Tuning a nanobody against a Colwellia PDZ domain-containing protein

The target is a PDZ domain-containing protein from an unclassified Colwellia.

Target sequence: MQYRKKLVILLFVLFSVNSFAGDKKIKIGVTWDYTASGFFSPEVDELIVNKVIANSPAEKAGLKVGDKVLSLEGCNIPGCPASKVKGYLKSDSGTELHLVIENNKGVVENLMITVG

Starting nanobody, numbered sequentially along the chain: QVQLVESGGGSVQAGGSLRLSCAASGSISSIVLMGWFRQAPGKEREGVAALRWSDGSTYYANSVKGRFTVSLDNAKNTVYLQMNSLKPEDTALYYCAAAVGIGVSPRGGDWYDYWGQGTQVTVSA

The predicted pose of the binder on its target:
């Protein structure tokens, strides 16, 4: 997504702030790039960090833009049901989520994110 | 938030046709999949047809292939289910459902995040 517009988008944002209200729902503080296969019970093929919100649980855990999730709570990607991925990402506050990621240098890391 | 409102249900004799509509409103730019599901009394809800919002690709349960067609009118944000050659076995409460992208879902555990109220389809012999 290109930077929005200049002054026009700024004015529009003041009237409609739904896209900016995302920090009210900061469970872990990540937006995702992902692909999934299937229609009634899709499985996640790829899950990649698109953005990390400042001061979020994800940032504190060391998650970086471009990190590729290989496993979430032991559910391997590709292949993890999308319903499980959504469920883990919506865990209650205080839940520790265990991720295995591959960073942009190809190094596999284990991370723990405490849901906010 | 996404709101879904179904319409077009009714009674028809076997062999007849009905078209269901599902009007979507709210944060519809977040929708990635739309699905039609149905539930007959005493049975579990089952998938009937689905459509990927981005490219219009479709998928059908084997029991309805060749008889049902799902389509999208982007201008009206409305998904249709055209049901032809209806059979008594198609009698059910039909639901429209929408899945939003990962990371914007308001619910955990379920792929389809938003559901309509349902519209009844009754097919008499």
């Amino acid at each position: 997504m290109q930077y929005r517009k200049k002054l026009v988008i700024l004015l529009f944002v003041l009237f409609s702030v739904n896209s900016f209200a995302g920090d009210k729902k900061i469970k872990i503080g990540v937006t995702w790039d992902y692909t999934a296969s299937g229609f009634f019970s899709p499985e996640v093929d790829e899950l990649i960090v698109n953005k990390v919100i400042a001061n979020s649980p994800a940032e504190k855990a060391g998650l970086k833009v471009g990190d590729k999730v290989l496993s979430l709570e032991g559910c391997n990607i590709p292949g993890c049901p999308a319903s499980k991925v959504k469920g883990y990402l919506k865990s209650d506050s205080g839940t520790e989520l265990h991720l295995v990621i591959e960073n942009n240098k190809g190094v596999v890391e284990n991370l723990m994110i405490t849901v906010g | 938030q996404v709101q879904l409102v179904e319409s077009g249900g009714g009674s028809v004799q076997a062999g007849g046709s009905l078209r269901l509509s599902c009007a979507a409103s709210g944060s519809i730019s977040s929708i990635v999949l739309m699905g039609w599901f149905r539930q007959a009394p005493g049975k579990e809800r089952e998938g009937v047809a689905a459509l990927r919002w981005s490219d219009g690709s479709t998928y059908y349960a084997n029991s309805v292939k060749g008889r049902f067609t799902v389509s999208l009118d982007n201008a009206k944000n409305t998904v249709y289910l055209q049901m032809n050659s209806l059979k008594p076995e198609d009698t059910a409460l039909y639901y429209c459902a929408a899945a939003v992208g990962i990371g914007v879902s308001p619910r955990g555990g379920d792929w389809y995040d938003y559901w309509g109220q349902g519209t009844q389809v009754t097919v008499s012999a």

All structures here come from modelling, and every effect on binding is predicted from them rather than measured.

The Tyr59→His + Gly101→Pro variant is predicted to bind much more tightly than its parent, the starting nanobody. In the binder's CDR2, histidine lies against the target's Phe39 and Phe40, as tyrosine did. In CDR3, glycine only grazed the target's Tyr34, whereas proline rests against it. Proline offers a small nonpolar surface and restricts the backbone, which may steady the loop, but the two replacements arrive together and neither can take the credit alone. This variant becomes the parent.

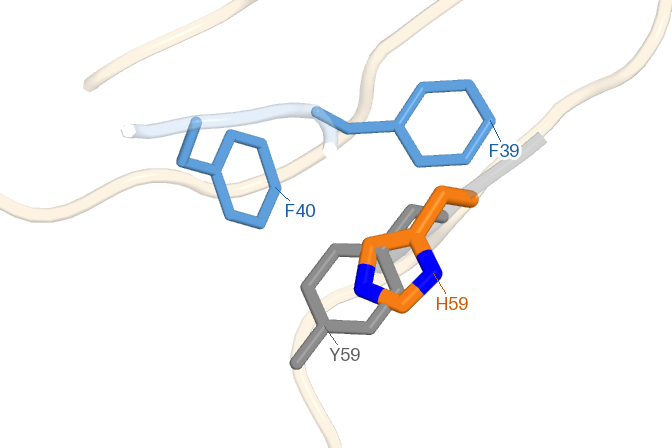
Tyr59→His beside the target's Phe39 and Phe40, with the old side chain in gray, the new one in orange and target residues in blue. The close-ups each come from a single predicted structure, whose polar contacts are dashed; the text counts only contacts that most of the models share.

There is reason to expect that Ala50→Trp + Pro106→Trp makes binding much weaker. Locally, both tryptophans add something. Trp50 in CDR2 keeps alanine's contacts with the target's Phe39 and Phe40 and hydrogen bonds to the Phe39 backbone, while Trp106 in CDR3 leans on the target's Lys90, which proline only brushed. But the binder moves, and its Leu33, Pro101 and Ile102 lose the target's Phe39, Tyr34 and Val85, respectively. The added bulk probably does not fit the original arrangement, so the parent stays.

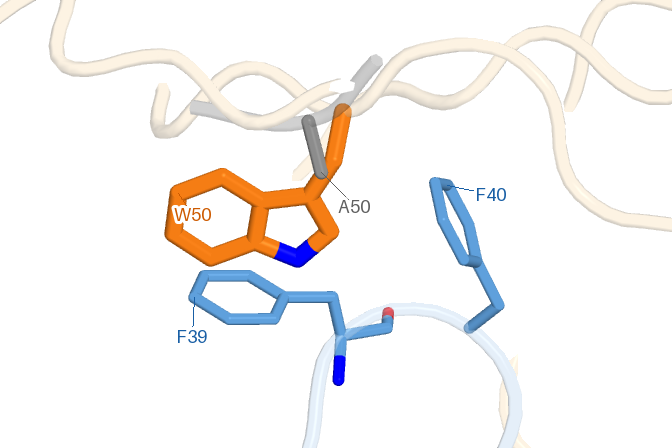
Ala50→Trp with the target's Phe39 and Phe40.

With Ser57→Phe + Gly103→Pro, predicted binding suffers badly. Phe57 in CDR2 turns a glancing contact with the target's Phe39 into a firm one, but Pro103 in CDR3 gives up glycine's faint contacts with the target's Trp32 and Leu89. The binder's Gly109 gains a backbone hydrogen bond to the target's Ser83, while its Pro101, Ile102 and Ser105 come away from Tyr34, Val85 and Lys86, respectively. Losses clustered in CDR3 suggest that proline distorts the loop, though the pair is not separated. Neither replacement is kept.

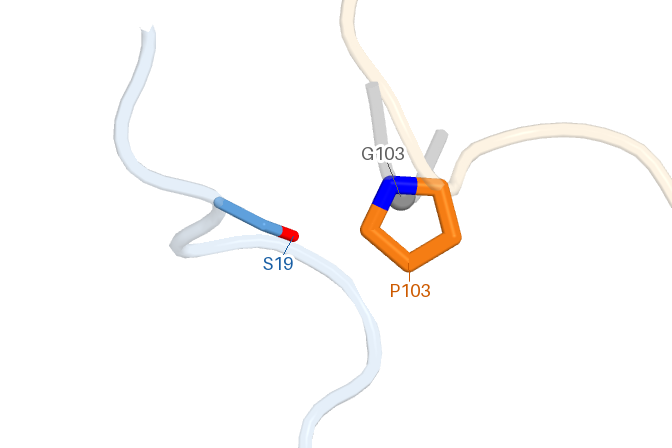
Gly103→Pro with the target's Ser19, the old binder overlaid on the new pose.

Arg52→Ile, in CDR2, disfavors binding in the model. Both side chains lie against the target's Phe39, so the contacts do not explain the decline. Arginine's long chain and flat, charged tip may suit an aromatic ring better than a short, branched hydrocarbon does. Arg52 stays.

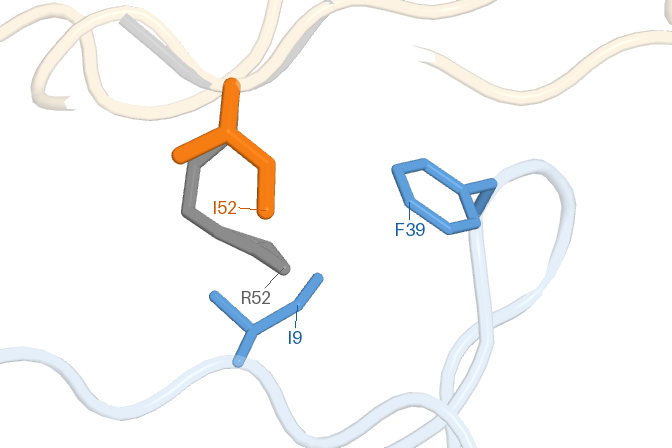
Arg52→Ile with the target's Ile9 and Phe39, the old binder overlaid on the new pose.

With Gly103→Trp applied, binding is expected to be greatly reduced. Glycine sat lightly by the target's Trp32 and Leu89. Tryptophan settles against Tyr34 instead, and the binder's Val100 loses its backbone hydrogen bond to the target's Lys86. Together with the proline variant, this suggests that the loop needs glycine's small size or backbone freedom here, and the parent retains it.

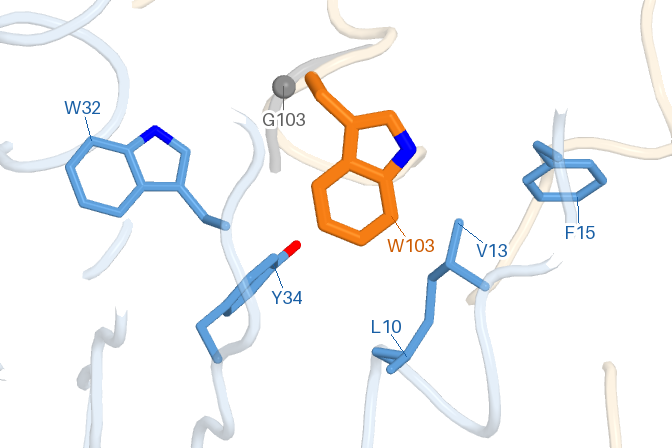
Gly103→Trp with target residues including Trp32 and Tyr34, the old binder overlaid on the new pose.

Val100→Arg + Gly109→Pro gives a much worse predicted binder. Both positions are in CDR3. The backbone hydrogen bond from position 100 switches from the target's Lys86 to Tyr34, and proline loses glycine's light contacts with the target's Ser83, Lys86 and Gly87. The binder's Ser105 also lets go of the target's Lys86 and Lys90. A positive charge near Lys86 could be unwelcome, as could a stiffer loop, but this variant cannot tell the two apart. Both are dropped.

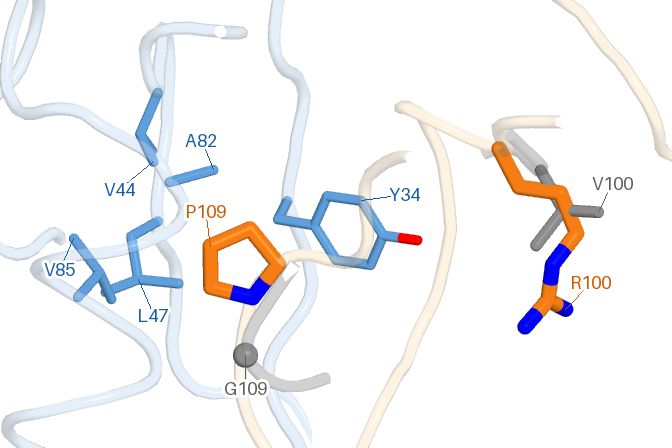
Val100→Arg + Gly109→Pro with target residues including Tyr34, Ala82 and Val85, the old binder overlaid on the new pose.

The Trp111→Tyr variant is modelled as binding more tightly than the parent. In CDR3, tryptophan touched the target's Tyr34, Pro42, Ala82 and Lys86 and made a backbone hydrogen bond to Lys86. Tyrosine keeps all of this except the Tyr34 contact. No added contact accounts for the gain, but a smaller aromatic ring may fit more comfortably between the target's Pro42 loop and its helix. Tyr111 is carried forward in the new parent.

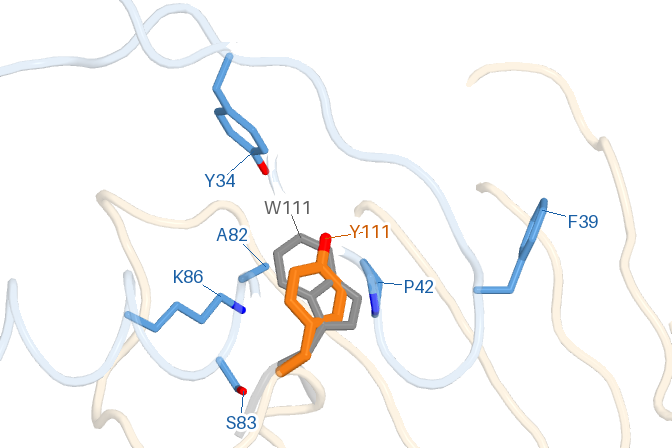
Trp111→Tyr among the target's Tyr34, Phe39, Pro42, Ala82, Ser83 and Lys86.

Pro101→Phe can be expected to make binding far weaker. Proline touched only the target's Tyr34, while phenylalanine also reaches Trp32 and Leu47, and the binder's Gly109 gains a backbone hydrogen bond to the target's Ser83. However, the binder's Ile102 loses the target's Val85, and its Ser105 loses Lys86. The wider reach seems to come at the cost of how the rest of CDR3 sits on the helix. Pro101 stays.

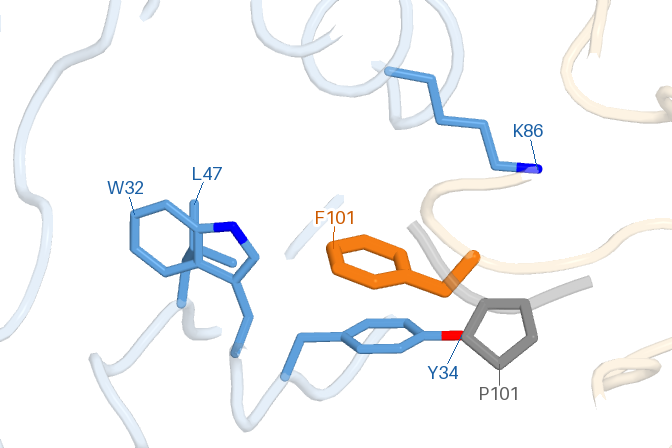
Pro101→Phe with the target's Trp32, Tyr34, Leu47 and Lys86.

As for Ile102→Glu, computed binding suffers severely. This CDR3 isoleucine nestled against the target's Tyr34, Val85 and Lys86, whereas glutamate makes only a backbone hydrogen bond to Lys90. The binder repositions: its Val104 now meets the target's Lys90 and its Gly109 bonds to Ser83, but its Ser105 loses both lysines. A carboxylate is probably a poor match for this largely nonpolar spot, even with lysines nearby. The parent keeps isoleucine.

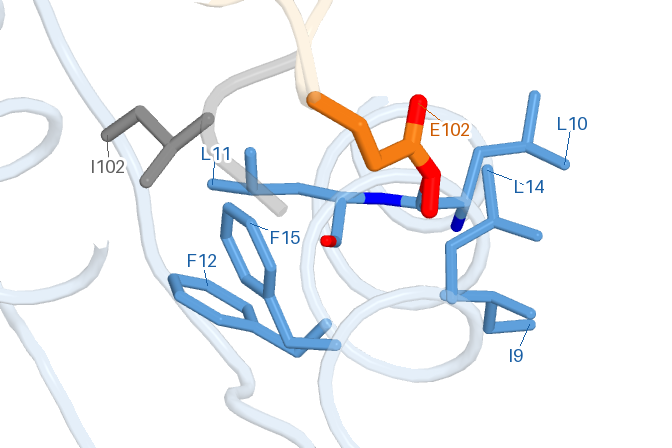
Ile102→Glu with target residues including Leu10, Leu11 and Phe12, the old binder overlaid on the new pose.

Gly109→Pro, on its own, strongly disfavors predicted binding. Glycine skimmed the target's Ser83 and Gly87, and proline skims only Ser83. The binder's Ser105 also loses its backbone hydrogen bond to the target's Lys90. Proline has no backbone NH and cannot adopt many of glycine's conformations, so it may reshape this part of CDR3. It could therefore explain the earlier result with Val100→Arg, leaving the arginine's own effect unknown. Gly109 stays.

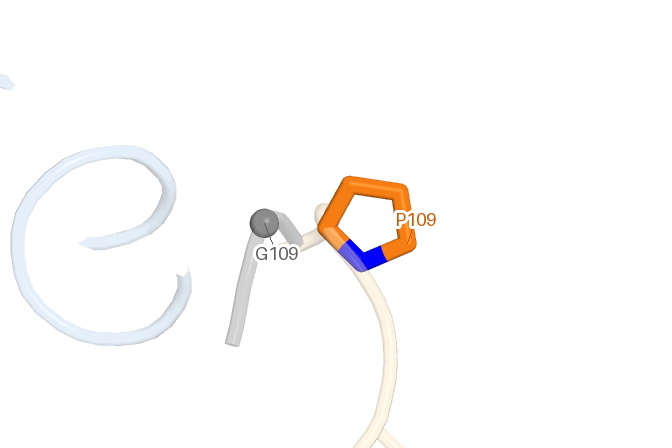
Gly109→Pro, the old binder overlaid on the new pose, with no target residue near enough to draw.

With Leu33→His applied, binding is presumably enhanced. This CDR1 position lies against the target's Phe39 both before and after, so the contacts give no clear reason. Histidine's flat ring may meet the phenyl ring well while tolerating nearby water better than leucine does. His33 joins the parent.

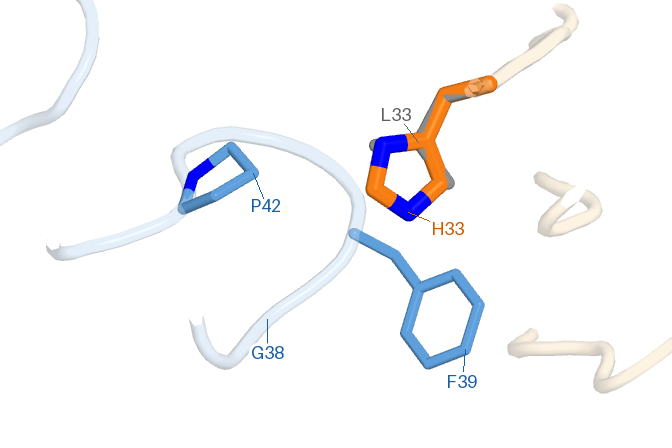
Leu33→His with the target's Gly38, Phe39 and Pro42, the old binder overlaid on the new pose.

Pro101→Leu yields a worse binder by prediction. Leucine keeps proline's contact with the target's Tyr34, so simply covering that ring does not appear to be enough. What it lacks is proline's constraint on the backbone, which may help shape CDR3. The parent is unchanged.

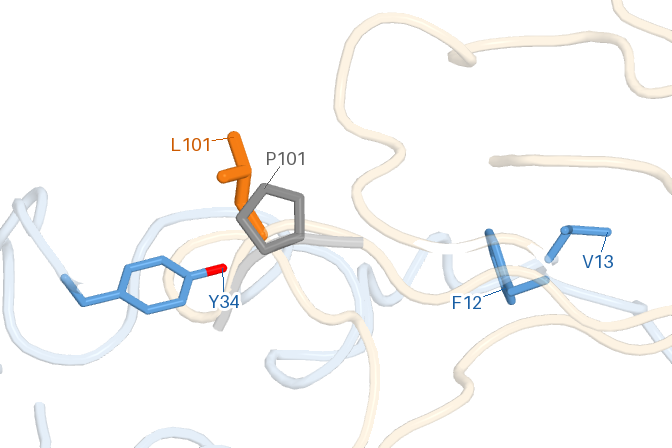
Pro101→Leu with the target's Phe12, Val13 and Tyr34.

The Pro101→Met variant is predicted to bind less tightly than the parent. Proline's steady contact with the target's Tyr34 gives way to fleeting ones with Leu11, Tyr34 and Lys86. Phenylalanine, leucine and methionine are all nonpolar and all fall short, which points to proline's compactness and rigidity as the useful features. Proline is retained.

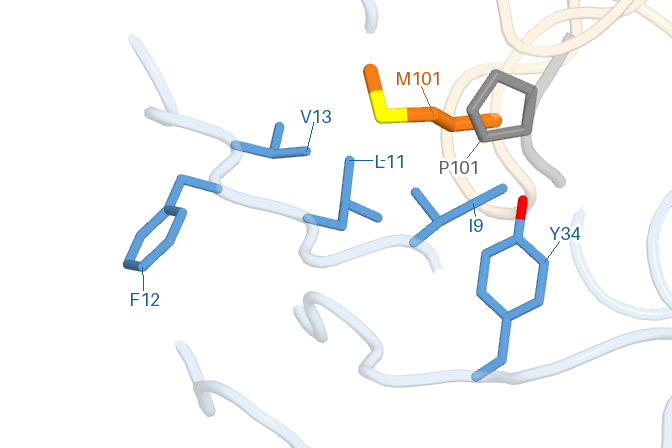
Pro101→Met with target residues including Leu11 and Tyr34.

There are grounds to expect that Gly103→Arg + Val104→Ile makes binding much weaker. Glycine grazed the target's Trp32, and arginine does little more, brushing Thr31, Trp32 and Lys90. Neither valine nor isoleucine at binder position 104 engages the target consistently. Meanwhile, the binder's Ile102 loses the target's Val85 and a backbone hydrogen bond to Tyr34, and its Tyr111 no longer rests on the target's Lys86. This fits a need for glycine at 103, although Ile104 may contribute. Neither is kept.

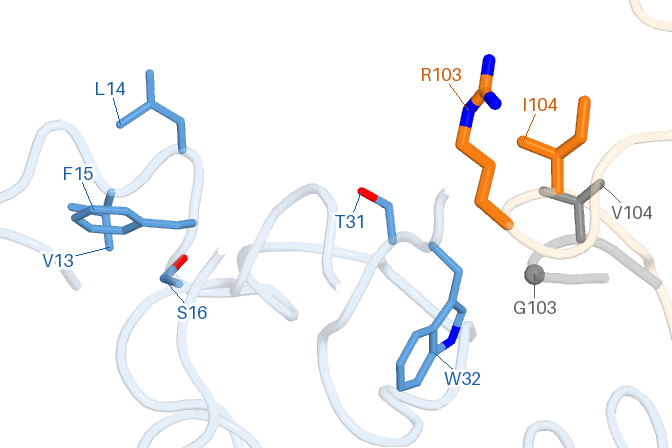
Gly103→Arg + Val104→Ile with target residues including Thr31 and Trp32.

When it comes to Asp113→Ser, modelled binding suffers heavily. This CDR3 aspartate formed a salt bridge with the target's Lys86, and serine offers only an uncharged hydrogen bond. The binder's Val100 loses its backbone hydrogen bond to that lysine, and its Tyr111 no longer lies against it. The negative charge probably holds Lys86 where these other residues can reach it. Asp113 stays.

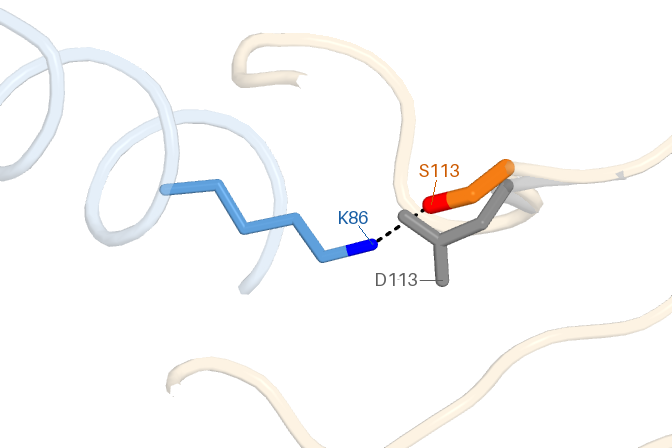
Asp113→Ser with the target's Lys86, the old binder overlaid on the new pose.

Ser105→Thr, in CDR3, is computed to disfavor binding. Serine sat against the target's Lys86, while threonine finds no lasting partner. Its extra methyl group may crowd the site or alter the local backbone. The parent keeps serine.

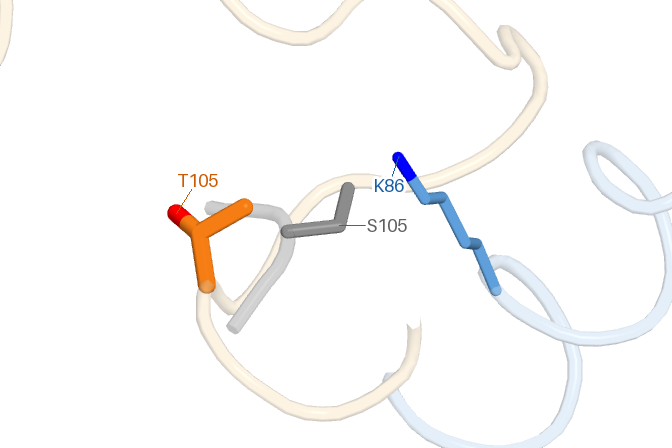
Ser105→Thr with the target's Lys86.

The best design overall carries Leu33→His + Tyr59→His + Gly101→Pro + Trp111→Tyr. It is predicted to bind far better than the starting nanobody, and its interface is modelled with confidence.

Final sequence: QVQLVESGGGSVQAGGSLRLSCAASGSISSIVHMGWFRQAPGKEREGVAALRWSDGSTHYANSVKGRFTVSLDNAKNTVYLQMNSLKPEDTALYYCAAAVPIGVSPRGGDYYDYWGQGTQVTVSA

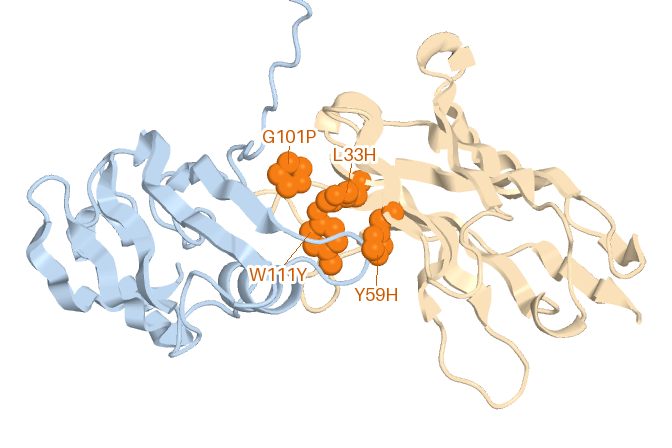
The whole final complex, with the target in pale blue, the binder in pale orange and side chains that differ from the start as orange spheres.

The predictions favor a binder that holds two main areas of this target. One is the loop bearing Phe39 and Phe40, covered by the binder's His33, Phe37, Ala50, Arg52, His59 and Tyr112, the last also hydrogen bonding to the Phe39 backbone. Flat side chains appear to suit it: histidine is preferred to leucine at 33, and arginine to isoleucine at 52. Alanine at 50 is the safer choice, although tryptophan there is tried only in a pair.

The other area runs from the target's Tyr34 to the helix containing Val85 and Lys86, and it is held by CDR3. Here the predictions favor rigid proline at 101 against Tyr34, nonpolar isoleucine at 102 against Tyr34 and Val85, and tyrosine over tryptophan at 111. The target's Lys86 is the hub, meeting a negative charge from the binder's Asp113, backbone hydrogen bonds from Val100 and Tyr111, and the small Ser105. Glycine is favored at 103 and at 109, whose backbone bonds to the target's Ser83 in the final design. The things to avoid are replacing those glycines with bulky or rigid residues, putting a carboxylate at 102, removing the one at 113, and adding large side chains whose new contacts come at the expense of the existing fit.